A minibinder for an actinomycete phosphatidylserine decarboxylase

A surface that sets arginines beside exposed nonpolar side chains poses a mixed chemical problem. Covering the nonpolar groups releases water favorably, but covering a charge is costly unless something replaces its hydration. Phosphatidylserine decarboxylase from Actinomycetes presents such a surface, here to a three-helix minibinder of 67 residues. Each effect reported rests on a computed assessment of a predicted interface, so neither structures nor outcomes are measured.

Target sequence: MVAPADGIVSLVDDAVPPAESGLGERPRPRVSTFLSIFDVHVQRVPISGRVVSVTHTPGRFVSADLPEASSANERTTMVVRPEGDDDPDPTPRESDIAVVQIAGLLARRIVCTAKVGDHLTIGDTYGLIRFGSRVDVYLPPGTPQRVSVGQRTVGAETPLATLRVRNPTRTGDGG

Starting binder sequence: MSRFERELDRIYQRALRQDDRAYNYYKDRDPKRYLREYQRIARTFIRQLRRLERKYPDEFYRFIYEQ

Predicted starting complex, target first:
């Protein structure tokens, strides 16, 4: 999976995903990318999959580099079911990921063009946050991250994480 | 209102008007086009902010990092 935006990795940790994601209260691997006012503030699909939910949460506009921004600020949470799971049940599950667009000090508009049921293709532009922001990605449990705090990212290009291959879904690896 | 504040407001309001026009016209009609138009508007806004930062470095720093 790839970085959702151009920016700087500000956090690589474990954190409870937003309640609106429905992903539960256990901490998950999280990668936060800070988009300064000097970055172009579009978001790219980090992994191909189906949109399970999109929830807009009103909030404040404190600086996006502050720890409390993830819970206090206006945000849009998108839950994506990675390709390979065709179960139509809308209930979020541990294999799902959350991508959270978080408003910053100047961000007065969050746009997410994804709708529930859409199939998203990795690297496609799906949204924007007007003029400075943060994007948090919450990964499935046990997912190794491939980025470090302070690392510059290029949206749709920089490897963010490798999805855990617990067991191939098929015994024939050619499939 | 300081010169910095007036110039910043002018740059910001211009970007907002350009974005509002593109949003209102394209967002439902052609969302991918809207995202492309936003990127063009954002690049201009960033260029103008860089100029403002060079002209008023201390006031710009306080605006971005202090409340």
């Amino acid at each position: 999976m790839v970085a959702p935006a151009d920016g700087i990795v500000s956090l690589v940790d474990d954190a409870v995903p937003p309640a609106e994601s429905g992903l539960g209260e256990r901490p998950r691997p999280r990668v936060s990318t800070f988009l300064s006012i000097f970055d172009v503030h579009v978001q790219r699909v980090p992994i191909s999959g189906r949109v399970v939910s999109v929830t807009h949460t009103p909030g404040r506009f404190v600086s996006a580099d502050l720890p409390e921004a993830s819970s206090a600020n206006e945000r849009t949470t998108m839950v994506v079911r990675p390709e390979g799971d065709d179960d139509p049940d809308p209930t979020p599950r541990e294999s799902d990921i959350a991508v959270v667009q978080i408003a910053g000090l100047l961000a007065r508009r969050i746009v997410c063009t994804a709708k529930v049921g859409d199939h998203l293709t990795i690297g496609d532009t799906y949204g924007l946050i007007r003029f400075g922001s943060r994007v948090d990605v919450y990964l499935p449990p046990g997912t190794p991250q491939r980025v470090s705090v302070g690392q510059r990212t290029v949206g749709a290009e920089t490897p963010l994480a490798t999805l855990r291959v617990r067991n191939p879904t098929r015994t024939g690896d050619g499939g | 209102m300081s010169r910095f504040e007036r110039e910043l407001d002018r740059i910001y309001q211009r970007a907002l008007r350009q974005d509002d026009r593109a949003y209102n016209y394209y967002k439902d009609r052609d969302p991918k086009r809207y995202l492309r138009e936003y990127q063009r508007i954002a690049r201009t806004f960033i260029r103008q902010l860089r100029r403002l930062e060079r002209k008023y470095p201390d006031e710009f720093y306080r605006f971005i990092y202090e409340q």

Each round mutates the current lead, the best binder so far, and is judged against it.

1. The double mutation L16→D/A42→D is predicted to improve binding greatly and becomes the current lead. The starting design cannot be placed reliably on the target, whereas this one adopts a defined position. On helix 1, D16 forms salt bridges with target R108 and R130. On helix 2, D42 rests against target H41 and hydrogen-bonds to both its backbone and its side chain. Each carboxylate finds suitable donors, but because they arrive together, neither can be given the credit alone.

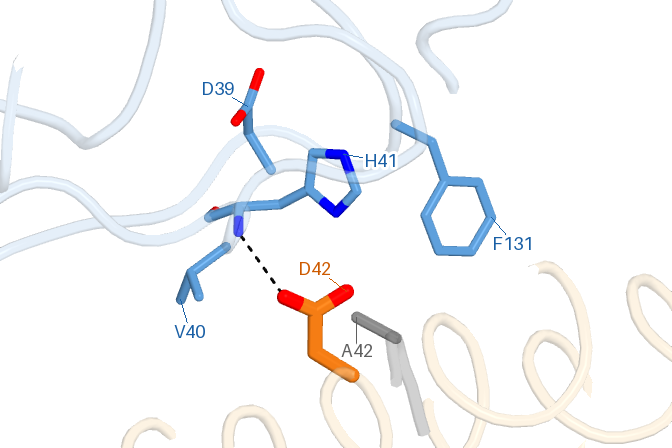
Binder mutation A42→D, with the old side chain in gray, the new one in orange, and target D39, V40, H41 and F131 in blue. Here and below, any dashes link polar atoms that lie close in one sampled model; the text follows the consensus of the predictions, so the two can differ.

2. Y38→D is predicted to impair binding severely and is discarded. In the current lead, this helix 2 tyrosine lies against target H41, V42, L128 and R130; with aspartate, no dependable arrangement of the complex emerges. A nearby arginine evidently does not suffice to make room for an acid, probably because a small, strongly hydrated group cannot replace a ring over valine and leucine.

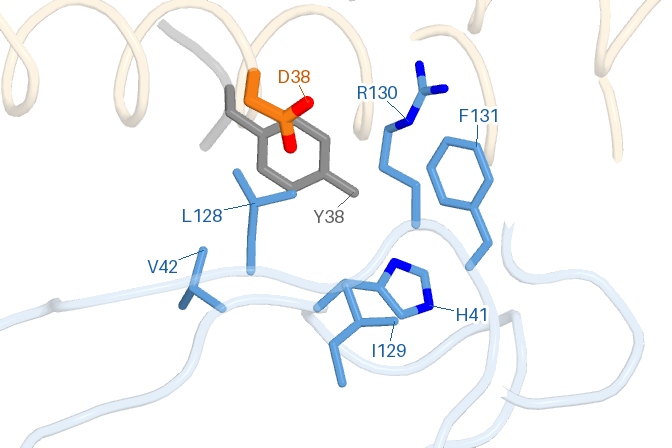
Binder mutation Y38→D among target H41, V42, L128 and R130.

3. With D16→Y/D20→E/Q39→K, predicted binding is greatly impaired, and the current lead stands. Beforehand, binder D16 pairs with target R108 and R130, binder D20 pairs with target R109 and R130, and binder Q39 touches target V42. Afterward, the binder's placement is uncertain. Removing one acid, lengthening another and adding a lysine may together spoil the fit to a basic surface, but their separate effects are unresolved.

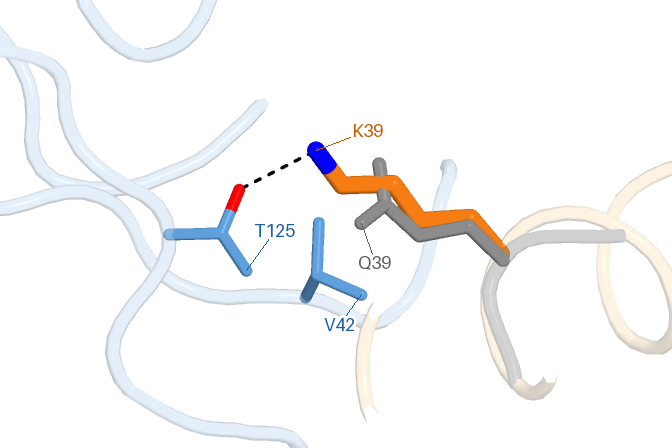
Binder mutation Q39→K with target V42 and T125.

4. F60→M is predicted to improve binding and is carried forward. The helix 3 phenylalanine contacts target I37 and F38, while methionine retains only F38. Its neighbors gain, however: binder F63 now reaches target I37, and binder I64 reaches target F38. A flexible side chain in place of a rigid ring may let the helix settle more closely over this nonpolar loop.

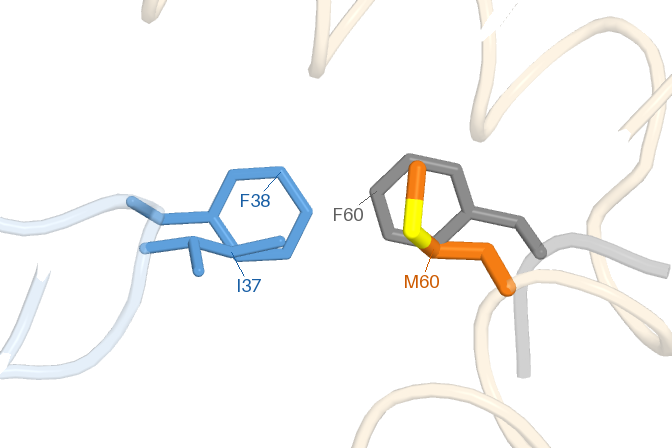
Binder mutation F60→M beside target I37 and F38.

5. Y12→M leaves predicted binding essentially unchanged and is not kept. Either side chain on helix 1 lies against target F131, although binder Y38 loses its contact with that ring in the mutant. Nonpolar bulk appears to serve at position 12, whether aromatic or not.

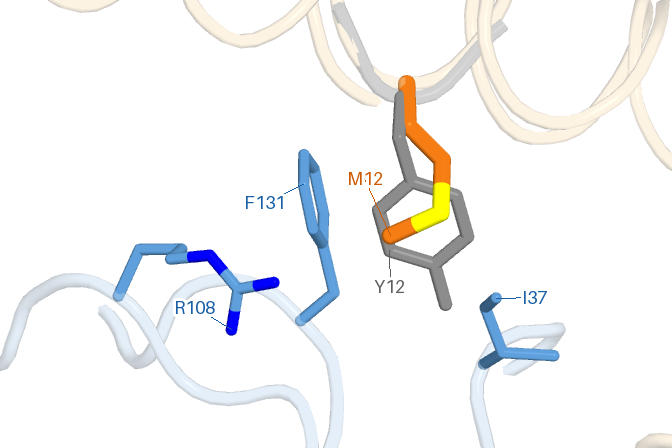
Binder mutation Y12→M with target I37, R108 and F131.

6. The combination A15→S/F63→H/I64→A is predicted to improve binding and becomes the current lead. On helix 1, alanine's contact with target F131 gives way to hydrogen bonds from the serine's backbone and hydroxyl to target R130. On helix 3, position 63 shifts from target I37 to L106, and the smaller A64 still meets target I37 and F38. Binder Y65 gains contact with target F38, while binder D20 loses its salt bridge to target R130 and binder Y38 parts from target F131. Both the hydrogen bonds and the repacking could contribute to the gain.

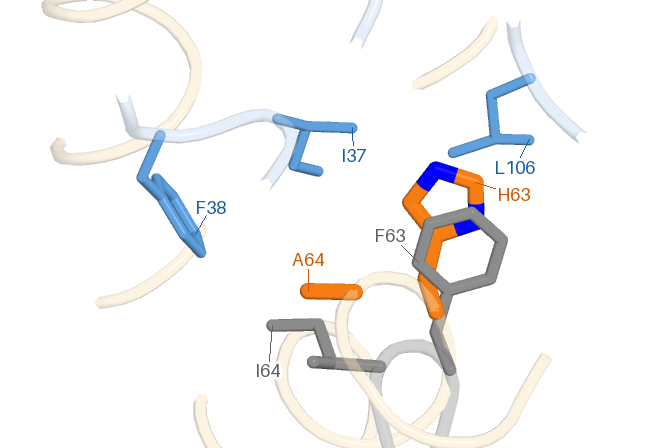
Binder mutations F63→H/I64→A near target I37, F38 and L106.

7. S15→R/D42→E is predicted to impair binding sharply, so neither mutation is retained. Arginine leans on target F131 and gives up serine's hydrogen bonds to target R130. Glutamate preserves the bonds to target H41 and also touches V40. Contacts shift elsewhere: binder D20 regains target R130, for example, but binder D16, Y23 and Y38 lose target R108, V111 and V42, respectively. A positive charge near the target's arginines, a longer acid displacing helix 2, or both may be responsible.

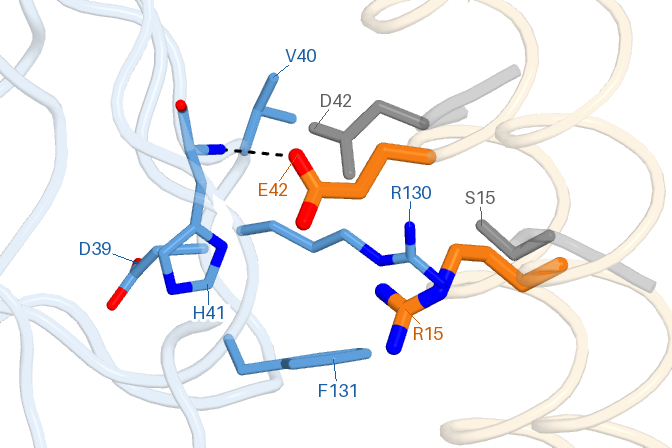
Binder mutations S15→R/D42→E with target V40, H41, R130 and F131.

8. For Y38→R/Q39→V, the prediction is again a large impairment of binding, and the pair is dropped. Arginine keeps tyrosine's contacts with target L128 and R130, but loses V42 and brings its positive charge close to R130. Valine maintains glutamine's contact with target V42 and adds V40. Binder S15 also loses a hydrogen bond to target R130, and packing around target H41 thins. Charge repulsion is a plausible cause, though the valine's share is unknown.

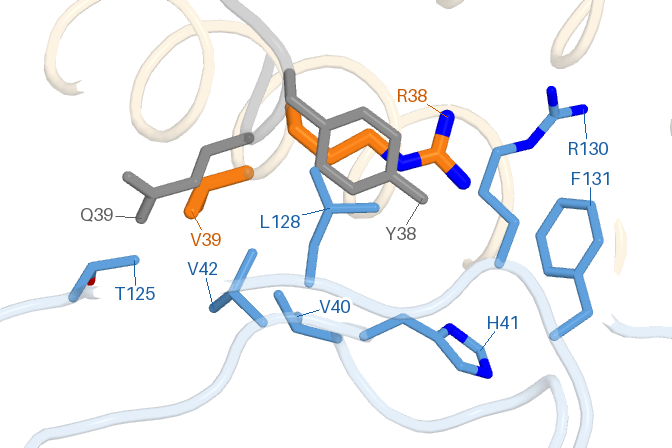
Binder mutations Y38→R/Q39→V among target V40, V42, L128 and R130.

9. K32→Q/R50→Y makes no appreciable difference to predicted binding, and the current lead stays. Both positions lie on helix 2. The lysine has no consistent partner, and glutamine only grazes target T113 and T125. At position 50, tyrosine covers target F38 as arginine does, suggesting that either flat group can serve against this ring.

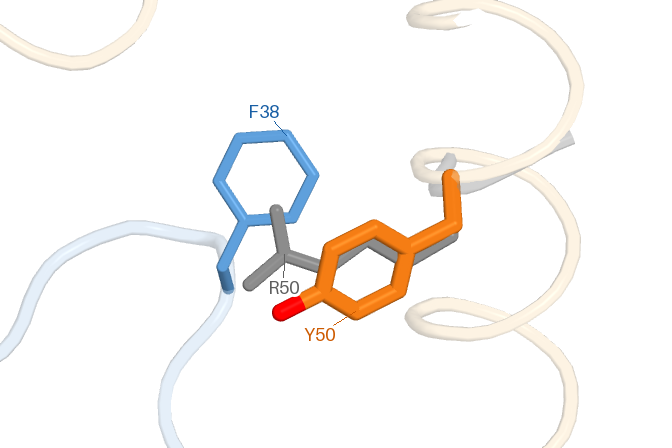
Binder mutation R50→Y beside target F38.

10. D16→Y/Q39→T is predicted to leave binding about the same and is not adopted. Tyrosine exchanges the salt bridges with target R108 and R130 for packing against both arginines and F131. Threonine merely brushes target V40 and V42, where glutamine rests on V42. Binder S15 loses a hydrogen bond to target R130, and binder F45 and I46 leave target H41, with I46 gaining target V40. Aromatic packing may compensate for the lost ion pairs. This suggests that D16→Y alone does not explain round 3, although the surrounding sequence differs.

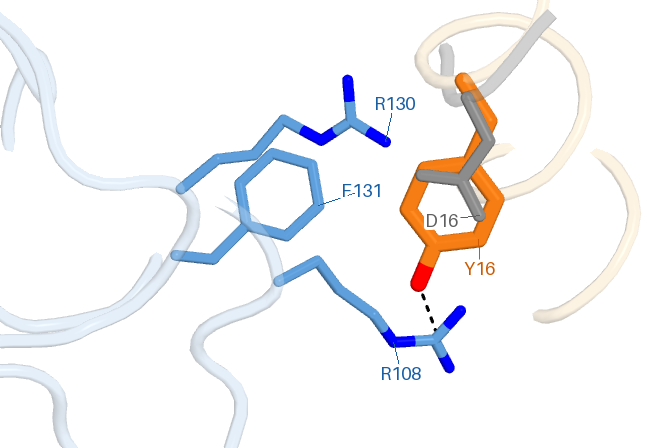
Binder mutation D16→Y with target R108, R130 and F131.

11. Predicted binding holds steady with Q67→L, which is set aside. The binder's terminal glutamine touches target L105, and leucine reaches both L105 and L106. The added nonpolar contact brings no evident benefit, perhaps because a chain end is too mobile to exploit it.

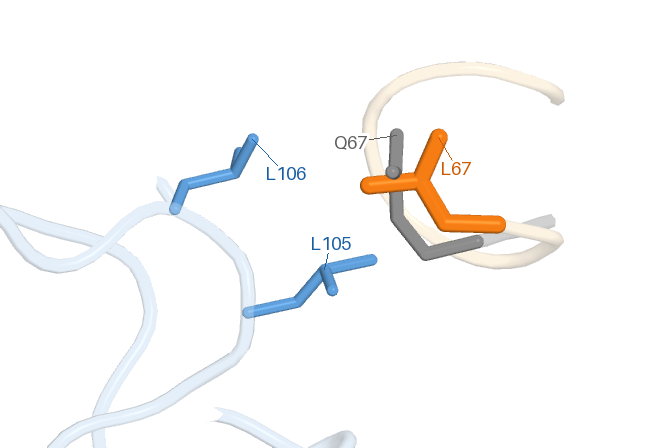
Binder mutation Q67→L near target L105 and L106.

12. Y38→A is predicted to impair binding and is rejected. Tyrosine spans target V42, L128 and R130, whereas alanine scarcely reaches L128. The loss spreads, as binder Y23, P31 and Y34 disengage from target V111, T113 and L128, respectively. Since alanine introduces no charge, the result suggests that the ring itself supports this region. The larger setbacks in rounds 2 and 8 may reflect an ill-suited charge on top of its removal.

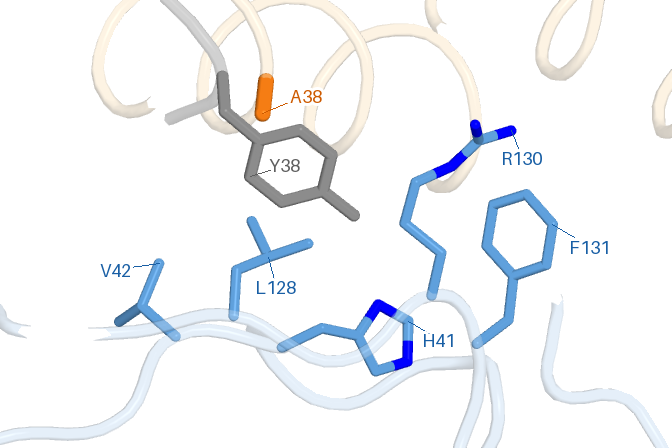
Binder mutation Y38→A among target H41, V42, L128 and R130.

13. Q13→D/K32→Q has little effect on predicted binding and is not carried forward. Position 13 on helix 1 makes no lasting target contact as either residue, and Q32, replacing an unengaged lysine, again only skims target T113 and T125. Extra negative charge seems to offer little without a partner within reach.

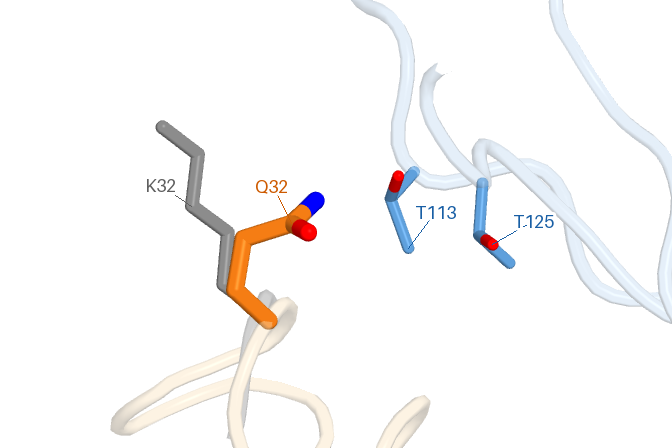
Binder mutation K32→Q with target T113 and T125.

14. E53→K is predicted neither to improve nor to impair binding noticeably, so the current lead remains. Both side chains extend from helix 2 to lie against target F38. Tolerance of the charge reversal suggests that their methylene groups supply the contact.

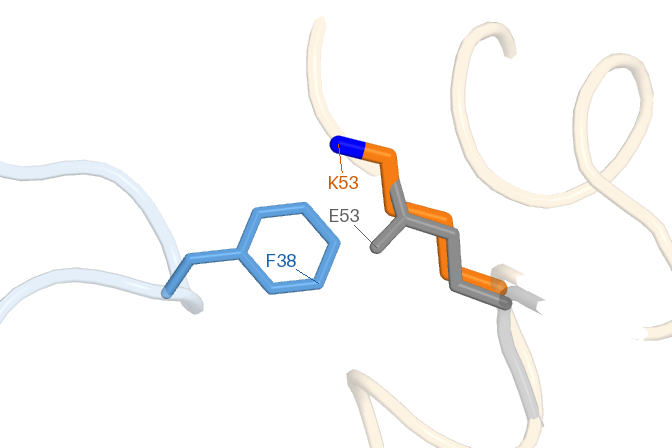
Binder mutation E53→K beside target F38.

15. Together, P31→A/L35→N are predicted to impair binding, and both are discarded. Near the start of helix 2, alanine preserves proline's contact with target T113. Leucine covers target T113, T125, Y126 and G127; asparagine packs only against T125, while hydrogen-bonding to its backbone and to T113. Binder Q39 also gains a hydrogen bond to target T125. These bonds may not repay their desolvation cost and the lost packing, though removing proline could also alter the helix.

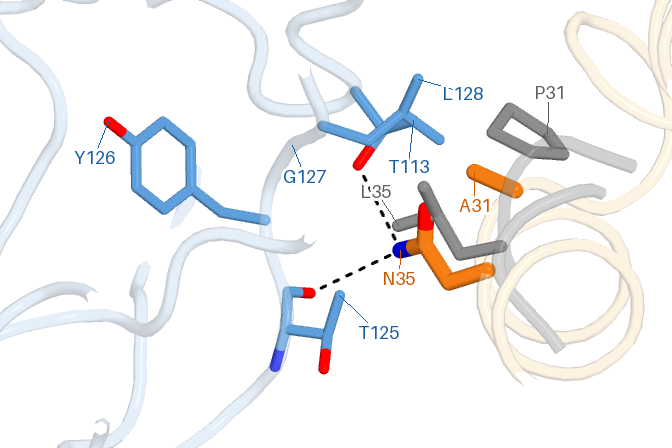
Binder mutations P31→A/L35→N with target T113, T125, Y126 and G127.

The best design overall is the one from round 6, carrying A15→S/L16→D/A42→D/F60→M/F63→H/I64→A. It is predicted to bind far better than the starting design, and its interface is modelled with confidence.

Final binder sequence: MSRFERELDRIYQRSDRQDDRAYNYYKDRDPKRYLREYQRIDRTFIRQLRRLERKYPDEMYRHAYEQ

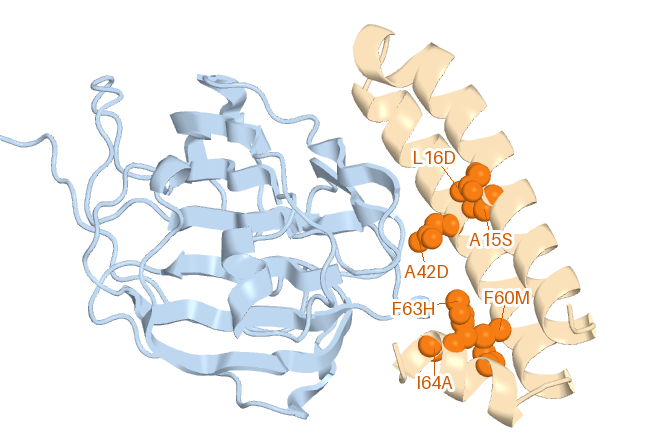
The whole final complex, with the target in pale blue, the binder in pale orange, and side chains that differ from the start as orange spheres.

The predictions favor a nonpolar center flanked by well-placed polar groups. The clearest preference is for a large aromatic side chain at binder position 38, where tyrosine covers target V42, L128 and R130; every small or charged replacement tried fares worse. Nearby, the favored binder keeps P31 and L35 against target T113 and uses D42 to hydrogen-bond to target H41, although these positions are tested only in combinations.

Facing target R108, R109 and R130, the favored helix 1 offers S15 and the acids D16, D19 and D20, with tyrosine a tolerated alternative at 16 in one setting. Target F131 accepts tyrosine or methionine from binder position 12. Over target I37 and F38, the predictions prefer flexible methionine to phenylalanine at binder position 60, accompanied by H63 and A64. They argue against adding positive charge near target R130 and, less certainly, against lengthening the acids at binder positions 20 and 42 or trading leucine's packing at 35 for hydrogen bonds. The substitutions tried at binder positions 13, 32, 50, 53 and 67 are expected to matter little.